Student: The target is a Trm112 family protein from Chloroflexota: MSIGPNTQRLLEEDLLRCPACVTDPERRQAEQDPGRLALVHDAWLVCQSPGCGRKYPIRNDIPVLLISEGDRYRDVSVENLGKP

The starting nanobody, numbered sequentially, is: QVQLVESGGGLVQPGGSLRLSCAASGFTLRRYNMGWFRQDPGKEREFVAALSDYTGTTAYADSVKGRFTISRDNAKNTLYLQMNNPKPEDTAVYYCARAYVDNGKWYPTSDKYWGQGTQVTVSS

Computed backbone of the complex, before any changes:
Amino acid sequence: MSIGPNTQRLLEEDLLRCPACVTDPERRQAEQDPGRLALVHDAWLVCQSPGCGRKYPIRNDIPVLLISEGDRYRDVSVENLGKP
Amino acid sequence: QVQLVESGGGLVQPGGSLRLSCAASGFTLRRYNMGWFRQDPGKEREFVAALSDYTGTTAYADSVKGRFTISRDNAKNTLYLQMNNPKPEDTAVYYCARAYVDNGKWYPTSDKYWGQGTQVTVSS
Repeated sequence: MSIGPNTQRLLEEDLLRCPACVTDPERRQAEQDPGRLALVHDAWLVCQSPGCGRKYPIRNDIPVLLISEGDRYRDVSVENLGKP
Repeated sequence: QVQLVESGGGLVQPGGSLRLSCAASGFTLRRYNMGWFRQDPGKEREFVAALSDYTGTTAYADSVKGRFTISRDNAKNTLYLQMNNPKPEDTAVYYCARAYVDNGKWYPTSDKYWGQGTQVTVSS
């Protein structure tokens, strides 16, 4: 399964970021580019900022970049995440 | 289409050296976290080394720190693993992959983009 054309285009623009990390003043001072996201299993965007752990699902070709969504999956290993 | 091709494996003596290569096509290596992983027959894949895309920061499994070095050549779109002072325990098939970190541990992002790997055998 591959990601849809809307998500593909957004990732290629390289502007998607973890909303929790980019709004955190301490991370903005400590990291040059906080909140970078890795696409995992063509379905999840995983925050790469140290200690964040947030994961955001892609649903219906839309990255769901809401802090509440990211918080929901912080304690779940990405290997144990199902389809969003 | 994303493709990763590992090469450079072979037989090496303990204390020698070997350099593995991973040629990428269909994407730009620098834009992704990249990693080397290895697998013994019948065992789970094990993290070896990673190179972060945003700072170029490296990470290594404790078992290889100080002996292995990950690097990349952006002009050749190729990832490397320099293996110095290999030990028999380093015998495995080595794979490169796009990688991510979760809770301090490194994982490949997808099983679909593994190549065939390259066998490294360290004689005893």

Tutor: Every structure and binding effect here is computed rather than measured.

Student: What does Tyr100→Trp do in the binder's CDR3?

Tutor: This mutant is a far poorer predicted binder. Tyr100 rests against the target's Val40 and Val78, whereas with tryptophan no reliable complex emerges. Both side chains are aromatic, so the larger ring system may simply fit badly.

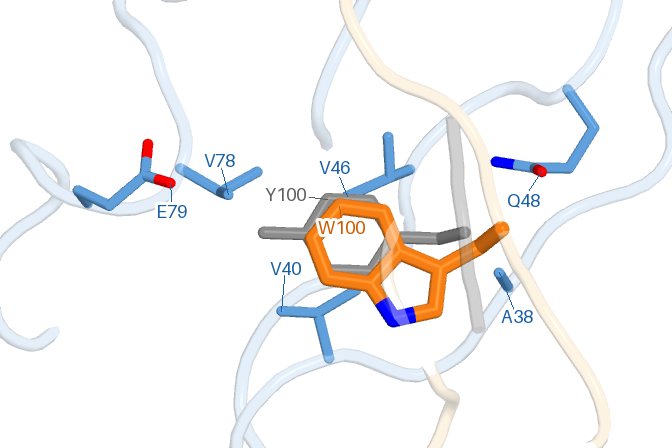
Tyr100→Trp near target Val40 and Val78, with the old side chain gray, the new one orange and target residues blue. These views use one predicted model apiece and draw its polar contacts as dashes; the discussion ignores those that don't recur across predictions.

Student: And Tyr100→Arg?

Tutor: It underperforms badly in silico, and the binder's placement becomes uncertain. A flexible, charged side chain is probably a poor substitute for a ring lying against two nonpolar valines.

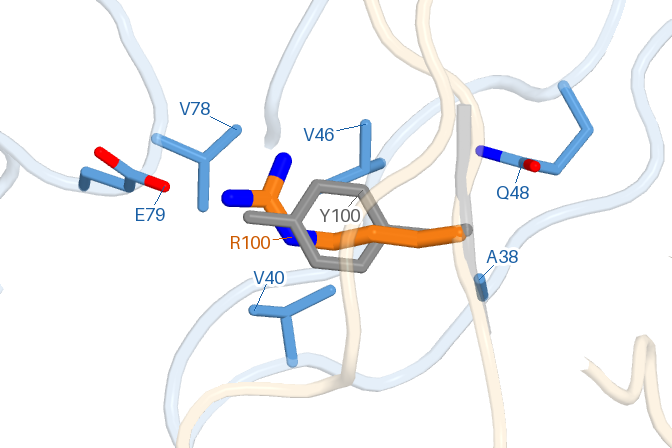
Tyr100→Arg laid onto the earlier pose, near target Val40 and Val78.

Student: What about Thr109→Asp, further along CDR3?

Tutor: That is expected to enhance affinity. Threonine makes a backbone-to-backbone hydrogen bond with target His41. Aspartate also bonds to that backbone and adds packing against target Val40. Elsewhere, binder Arg31 settles against target Glu12, and binder Tyr113 gains a hydrogen bond to target Asp42, suggesting a better seated interface. This mutant becomes the template, the design on which substitutions are made and judged.

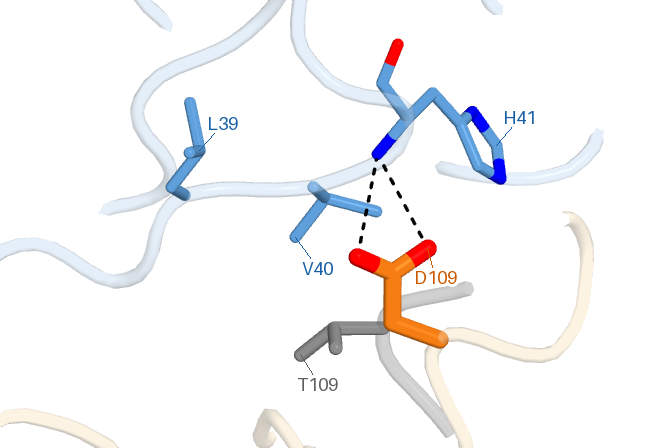
Thr109→Asp beside target Leu39, Val40 and His41.

Student: How does Val101→Leu fare on that template?

Tutor: It is computed to be strongly unfavorable. Either residue hydrogen-bonds through its backbone to target Gln48, so the contacts don't explain the drop. Perhaps valine's compact, branched shape supports the CDR3 conformation better.

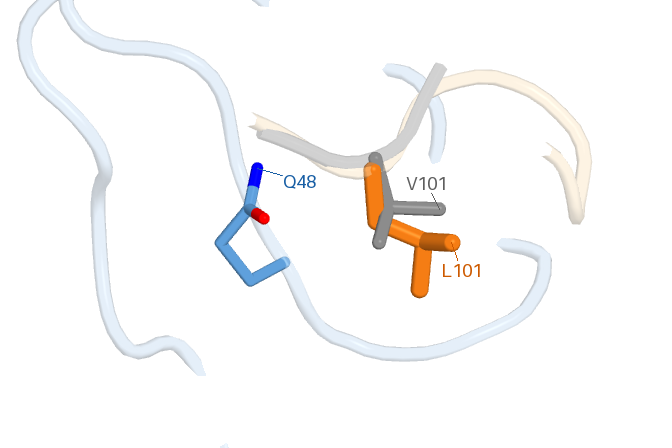
Val101→Leu beside target Gln48.

Student: What happens with Asn33→Asp in CDR1?

Tutor: The mutant is a poorer predicted binder. Asparagine's hydrogen bond to target Gln48 gives way to a salt bridge with target Arg36. Binder Asp53 already pairs with that arginine, so a second carboxylate may add too little to repay the lost bond.

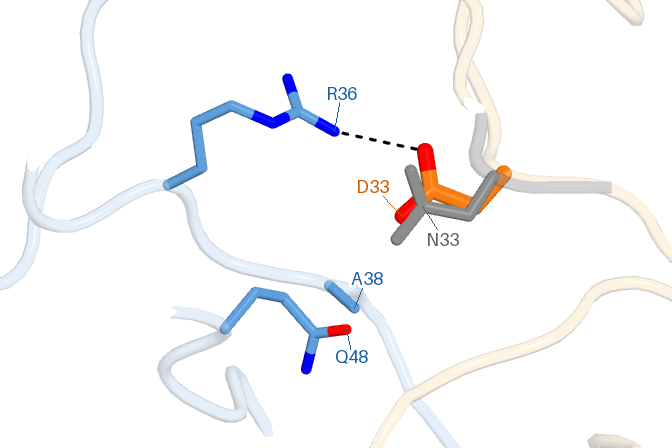
Asn33→Asp with target Arg36, Ala38 and Gln48.

Student: And Asp53→Ser in CDR2?

Tutor: Affinity is expected to fall sharply. The template's aspartate forms a salt bridge with target Arg36, while the serine mutant has no dependable bound arrangement. Small, neutral serine may be unable to hold the arginine in this version of the loop.

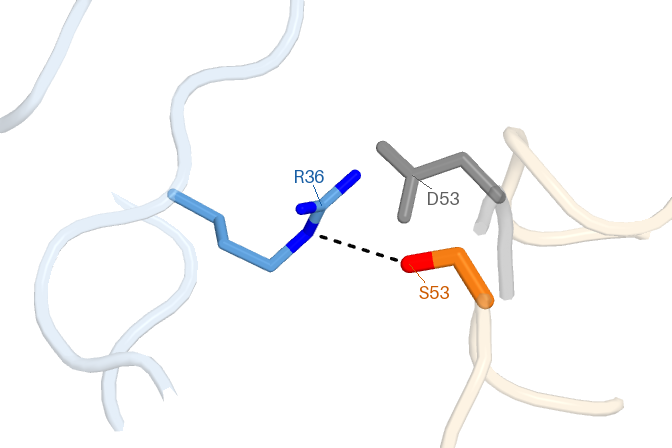
Asp53→Ser beside target Arg36.

Student: What does Asp111→Tyr do in CDR3?

Tutor: It underperforms in silico by a wide margin. Aspartate only grazes target His41, whereas tyrosine lies against target Ile3, Leu11, Glu12 and Leu39 and hydrogen-bonds to the Glu12 backbone. But the binder shifts, separating its Asn33 from target Gln48 and its Asp102 from target Lys55. Binder Arg31 loses its packing on Glu12 and approaches the like-charged target Arg17. New links, from binder Arg31 to target Asp33 and binder Tyr32 to target Asp14, apparently cannot compensate. A residue can gain contacts at the whole interface's expense.

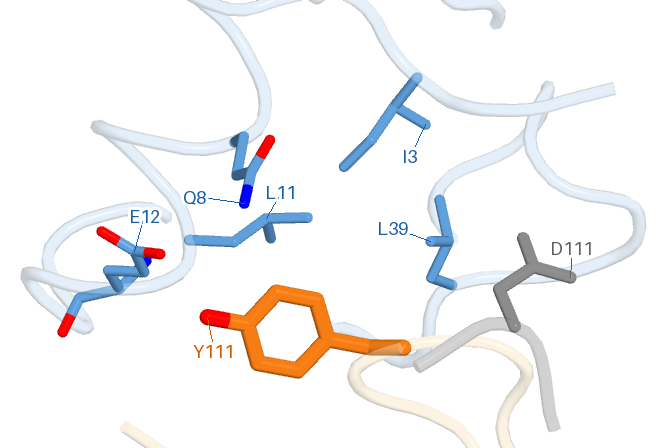
Asp111→Tyr with the old binder laid onto the new pose, near target Ile3, Leu11, Glu12 and Leu39.

Student: How about Arg98→Asn, at the start of CDR3?

Tutor: That substitution is computed to be highly unfavorable. Arginine just brushes target Asp42, and asparagine makes no lasting contact. So light a touch hardly explains the loss; arginine may support the loop or offer helpful positive charge near the aspartate.

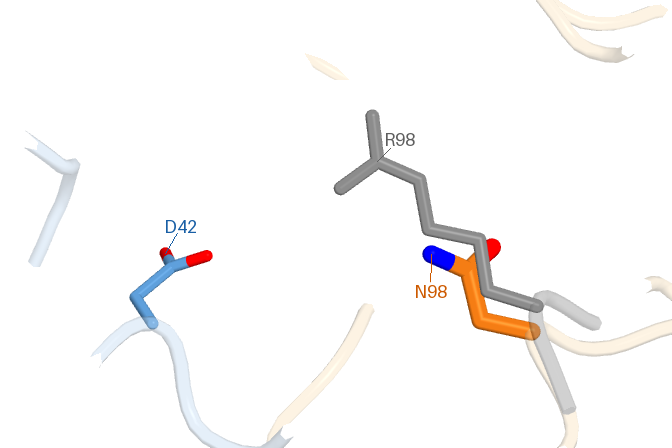
Arg98→Asn near target Asp42.

Student: And Val101→Thr?

Tutor: It underperforms the template in silico. Threonine keeps the backbone hydrogen bond to target Gln48 and adds another through its hydroxyl, while binder Lys112 gains packing against target Asp42. Those gains don't account for the result. Threonine has valine's shape, so the cost may lie in taking a polar group out of water.

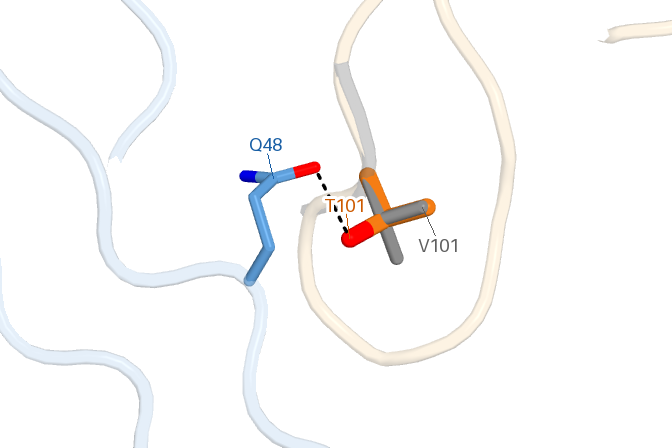
Val101→Thr beside target Gln48.

Student: What comes of Asp53→Trp?

Tutor: A much poorer predicted binder, with no trustworthy placement on the target. Tryptophan removes the charge that pairs with target Arg36 and probably crowds the site as well.

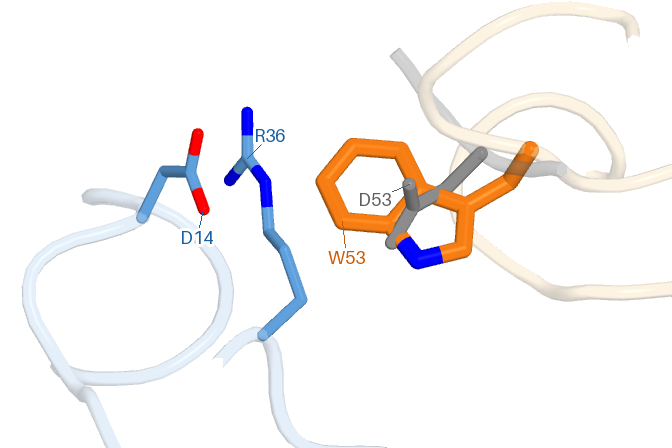
Asp53→Trp near target Asp14 and Arg36.

Student: What about Tyr100→Ser?

Tutor: It is expected to reduce affinity greatly, and no convincing complex forms. Serine retains a hydroxyl but lacks the ring, which presumably supplies the packing surface for target Val40 and Val78.

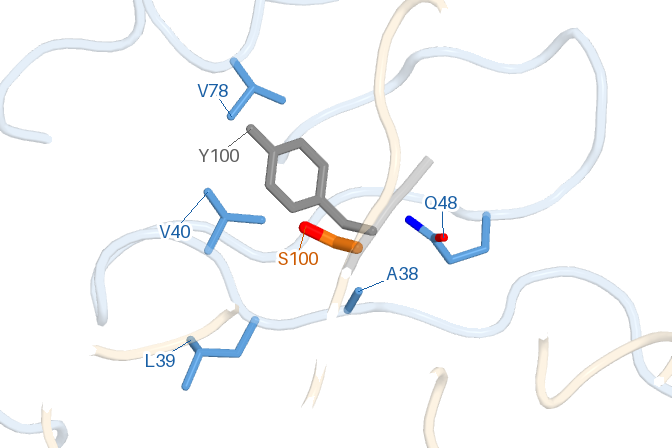
Tyr100→Ser near target Val40, Gln48 and Val78.

Student: And Tyr54→Gly in CDR2?

Tutor: This mutant outperforms the template in silico. Tyrosine leans on target Asp14 and Arg36, while glycine scarcely reaches Arg36. The gains appear in CDR1: binder Thr28 makes backbone and side-chain hydrogen bonds to target Glu12, and binder Arg31 now packs against Asp14. Removing the ring may let that neighboring loop move in. The template now carries Tyr54→Gly + Thr109→Asp.

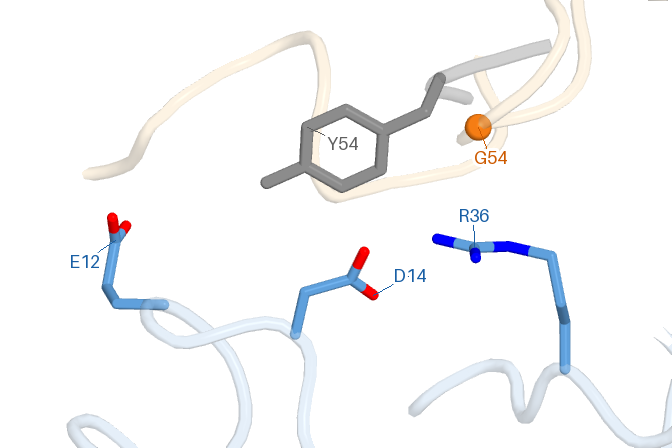
Tyr54→Gly with target Glu12, Asp14 and Arg36.

Student: How does Tyr100→Asn do there?

Tutor: It is computed to be very unfavorable. Tyrosine still covers target Val40 and Val78 in this template, and with asparagine the binding mode is unresolved. A short polar amide seems ill suited to that hydrophobic patch.

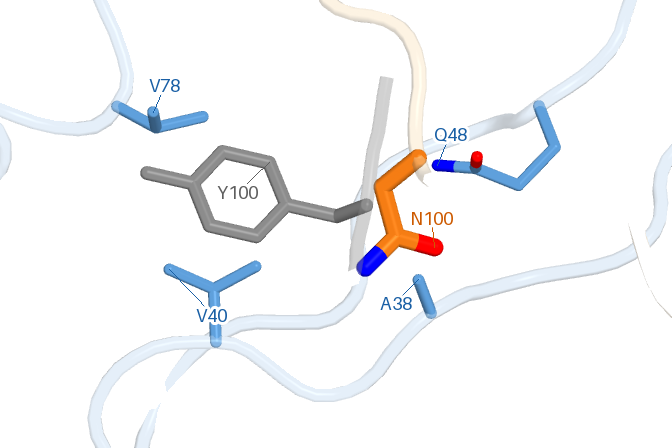
Tyr100→Asn near target Ala38, Val40, Gln48 and Val78.

Student: What does Asp53→Thr give?

Tutor: Predicted binding is about unchanged, and the template keeps aspartate. A hydrogen bond to target Arg36 replaces the salt bridge, so a negative charge appears dispensable here. Serine also has a hydroxyl, but that mutant has Tyr54 next door, so the difference could reflect either threonine itself or the neighboring glycine.

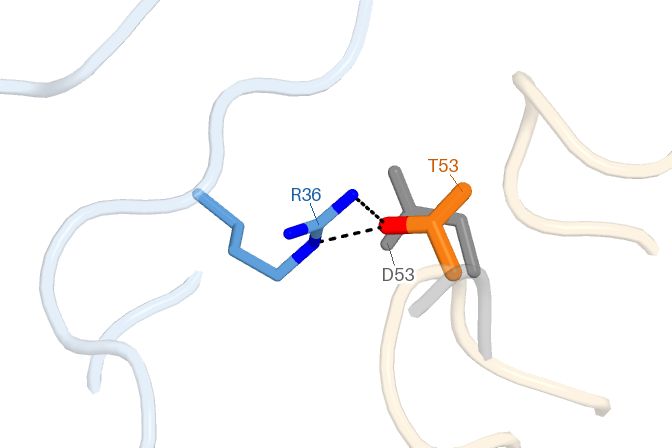
Asp53→Thr beside target Arg36.

Student: And Ala99→Met in CDR3?

Tutor: In silico, it underperforms severely. Alanine lightly touches target Ala38, and methionine finds no stable partner. The contacts say little, though a longer side chain might disturb the loop beside Tyr100.

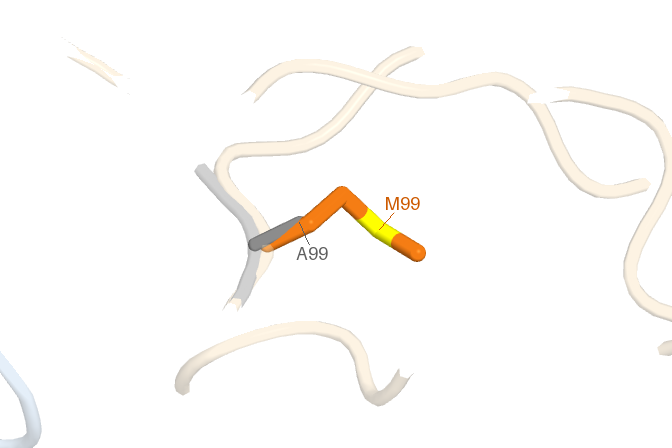
Ala99→Met, with no target residue close enough to be drawn.

Student: What happens with Arg98→Tyr?

Tutor: A large reduction in affinity is expected. Arginine sits at the fringe of target Leu39 and Asp42, and with tyrosine the binder cannot be placed reliably. A rigid, neutral ring may fail to supply arginine's charge or its support for the loop.

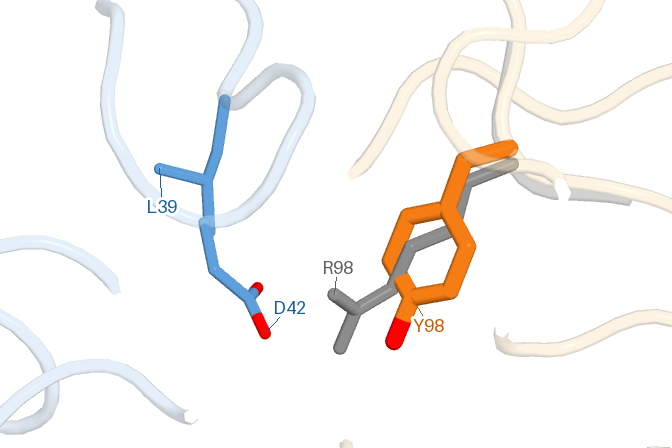
Arg98→Tyr laid onto the earlier pose, near target Leu39 and Asp42.

Student: How about Asp109→Glu?

Tutor: That makes a far poorer predicted binder. Aspartate's contacts with target Val40 and the His41 backbone disappear, leaving a glancing touch on Leu39. Binder Thr28 also loses its bonds to target Glu12, and binder Arg31 its packing there. The charge is the same, so the extra length is the likely problem.

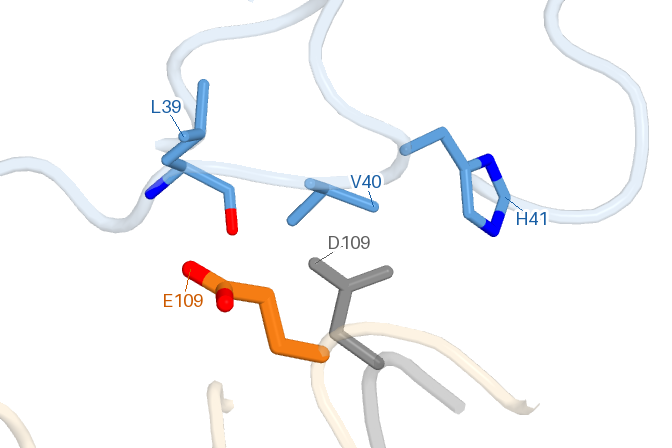
Asp109→Glu beside target Leu39, Val40 and His41.

Student: And Arg98→His?

Tutor: It is computed to be strongly unfavorable. Arginine's faint contacts with target Leu39 and Asp42 vanish, as do hydrogen bonds from binder Thr28 to target Glu12 and from binder Lys112 to the target's Met1 backbone. These distant losses suggest that Arg98 helps position the wider interface.

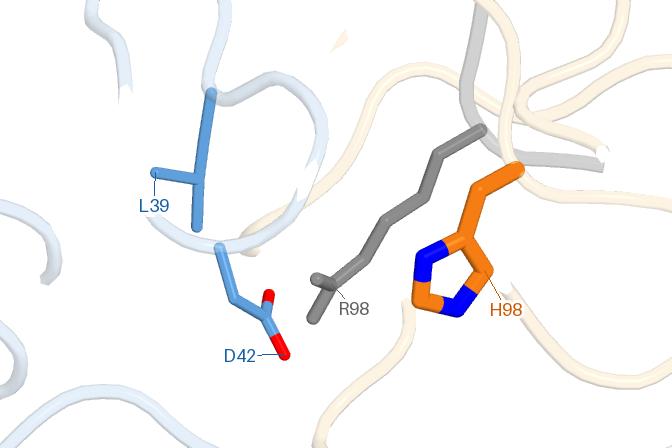
Arg98→His near target Leu39 and Asp42.

Student: What does Asp109→Ile do?

Tutor: The mutant underperforms heavily in silico. Isoleucine only skims target Leu39, giving up the Val40 packing and the His41 backbone bond. Binder Thr28 parts from target Glu12, and binder Tyr32 from Leu39. Hydrophobic bulk apparently cannot replace a short polar group here.

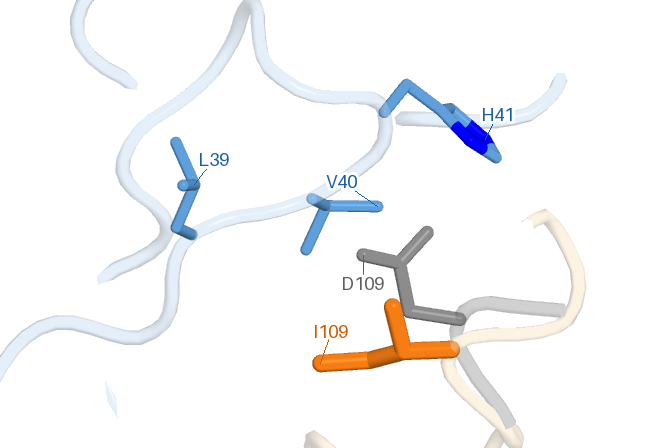
Asp109→Ile beside target Leu39, Val40 and His41.

Student: Which design comes out best overall?

Tutor: Tyr54→Gly + Thr109→Asp, a far better predicted binder than the starting nanobody, with a confidently modelled interface: QVQLVESGGGLVQPGGSLRLSCAASGFTLRRYNMGWFRQDPGKEREFVAALSDGTGTTAYADSVKGRFTISRDNAKNTLYLQMNNPKPEDTAVYYCARAYVDNGKWYPDSDKYWGQGTQVTVSS

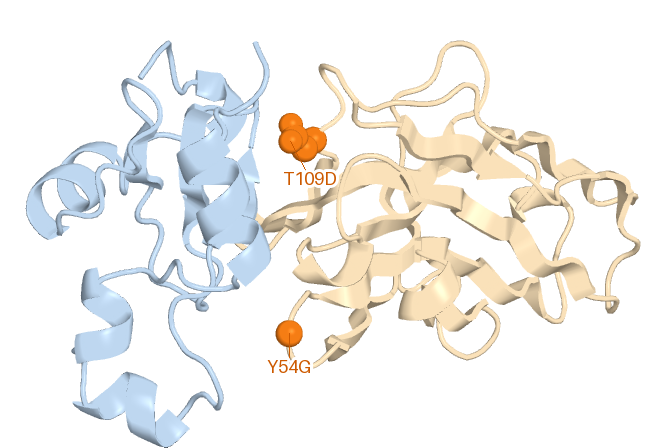
The final complex, with the target pale blue, the binder pale orange and the Tyr54→Gly + Thr109→Asp positions as orange spheres.

Student: So what does this target want from a binder?

Tutor: The predictions favor a closely fitted CDR3: tyrosine at 100 against target Val40 and Val78, valine at 101 with its backbone bonded to Gln48, and a short aspartate at 109 reaching the His41 backbone. Around these, binder Asp102 pairs with target Lys55, and binder Lys112 and Tyr113 engage target Asp42, though no substitution tests those three.

In CDR1, the modelled interface has Thr28 and Arg31 meeting the target's acidic Glu12 and Asp14 region, and a neutral amide at 33 facing Gln48. In CDR2, the predictions favor glycine over tyrosine at 54, with aspartate or threonine beside it to hold target Arg36.

They argue against replacing Tyr100, lengthening the side chains at 99, 101 or 109, putting large rings at 53 or 111, or treating Arg98 as expendable because it makes so little contact. Added contacts are no guarantee of better predicted binding, especially when they displace existing ones.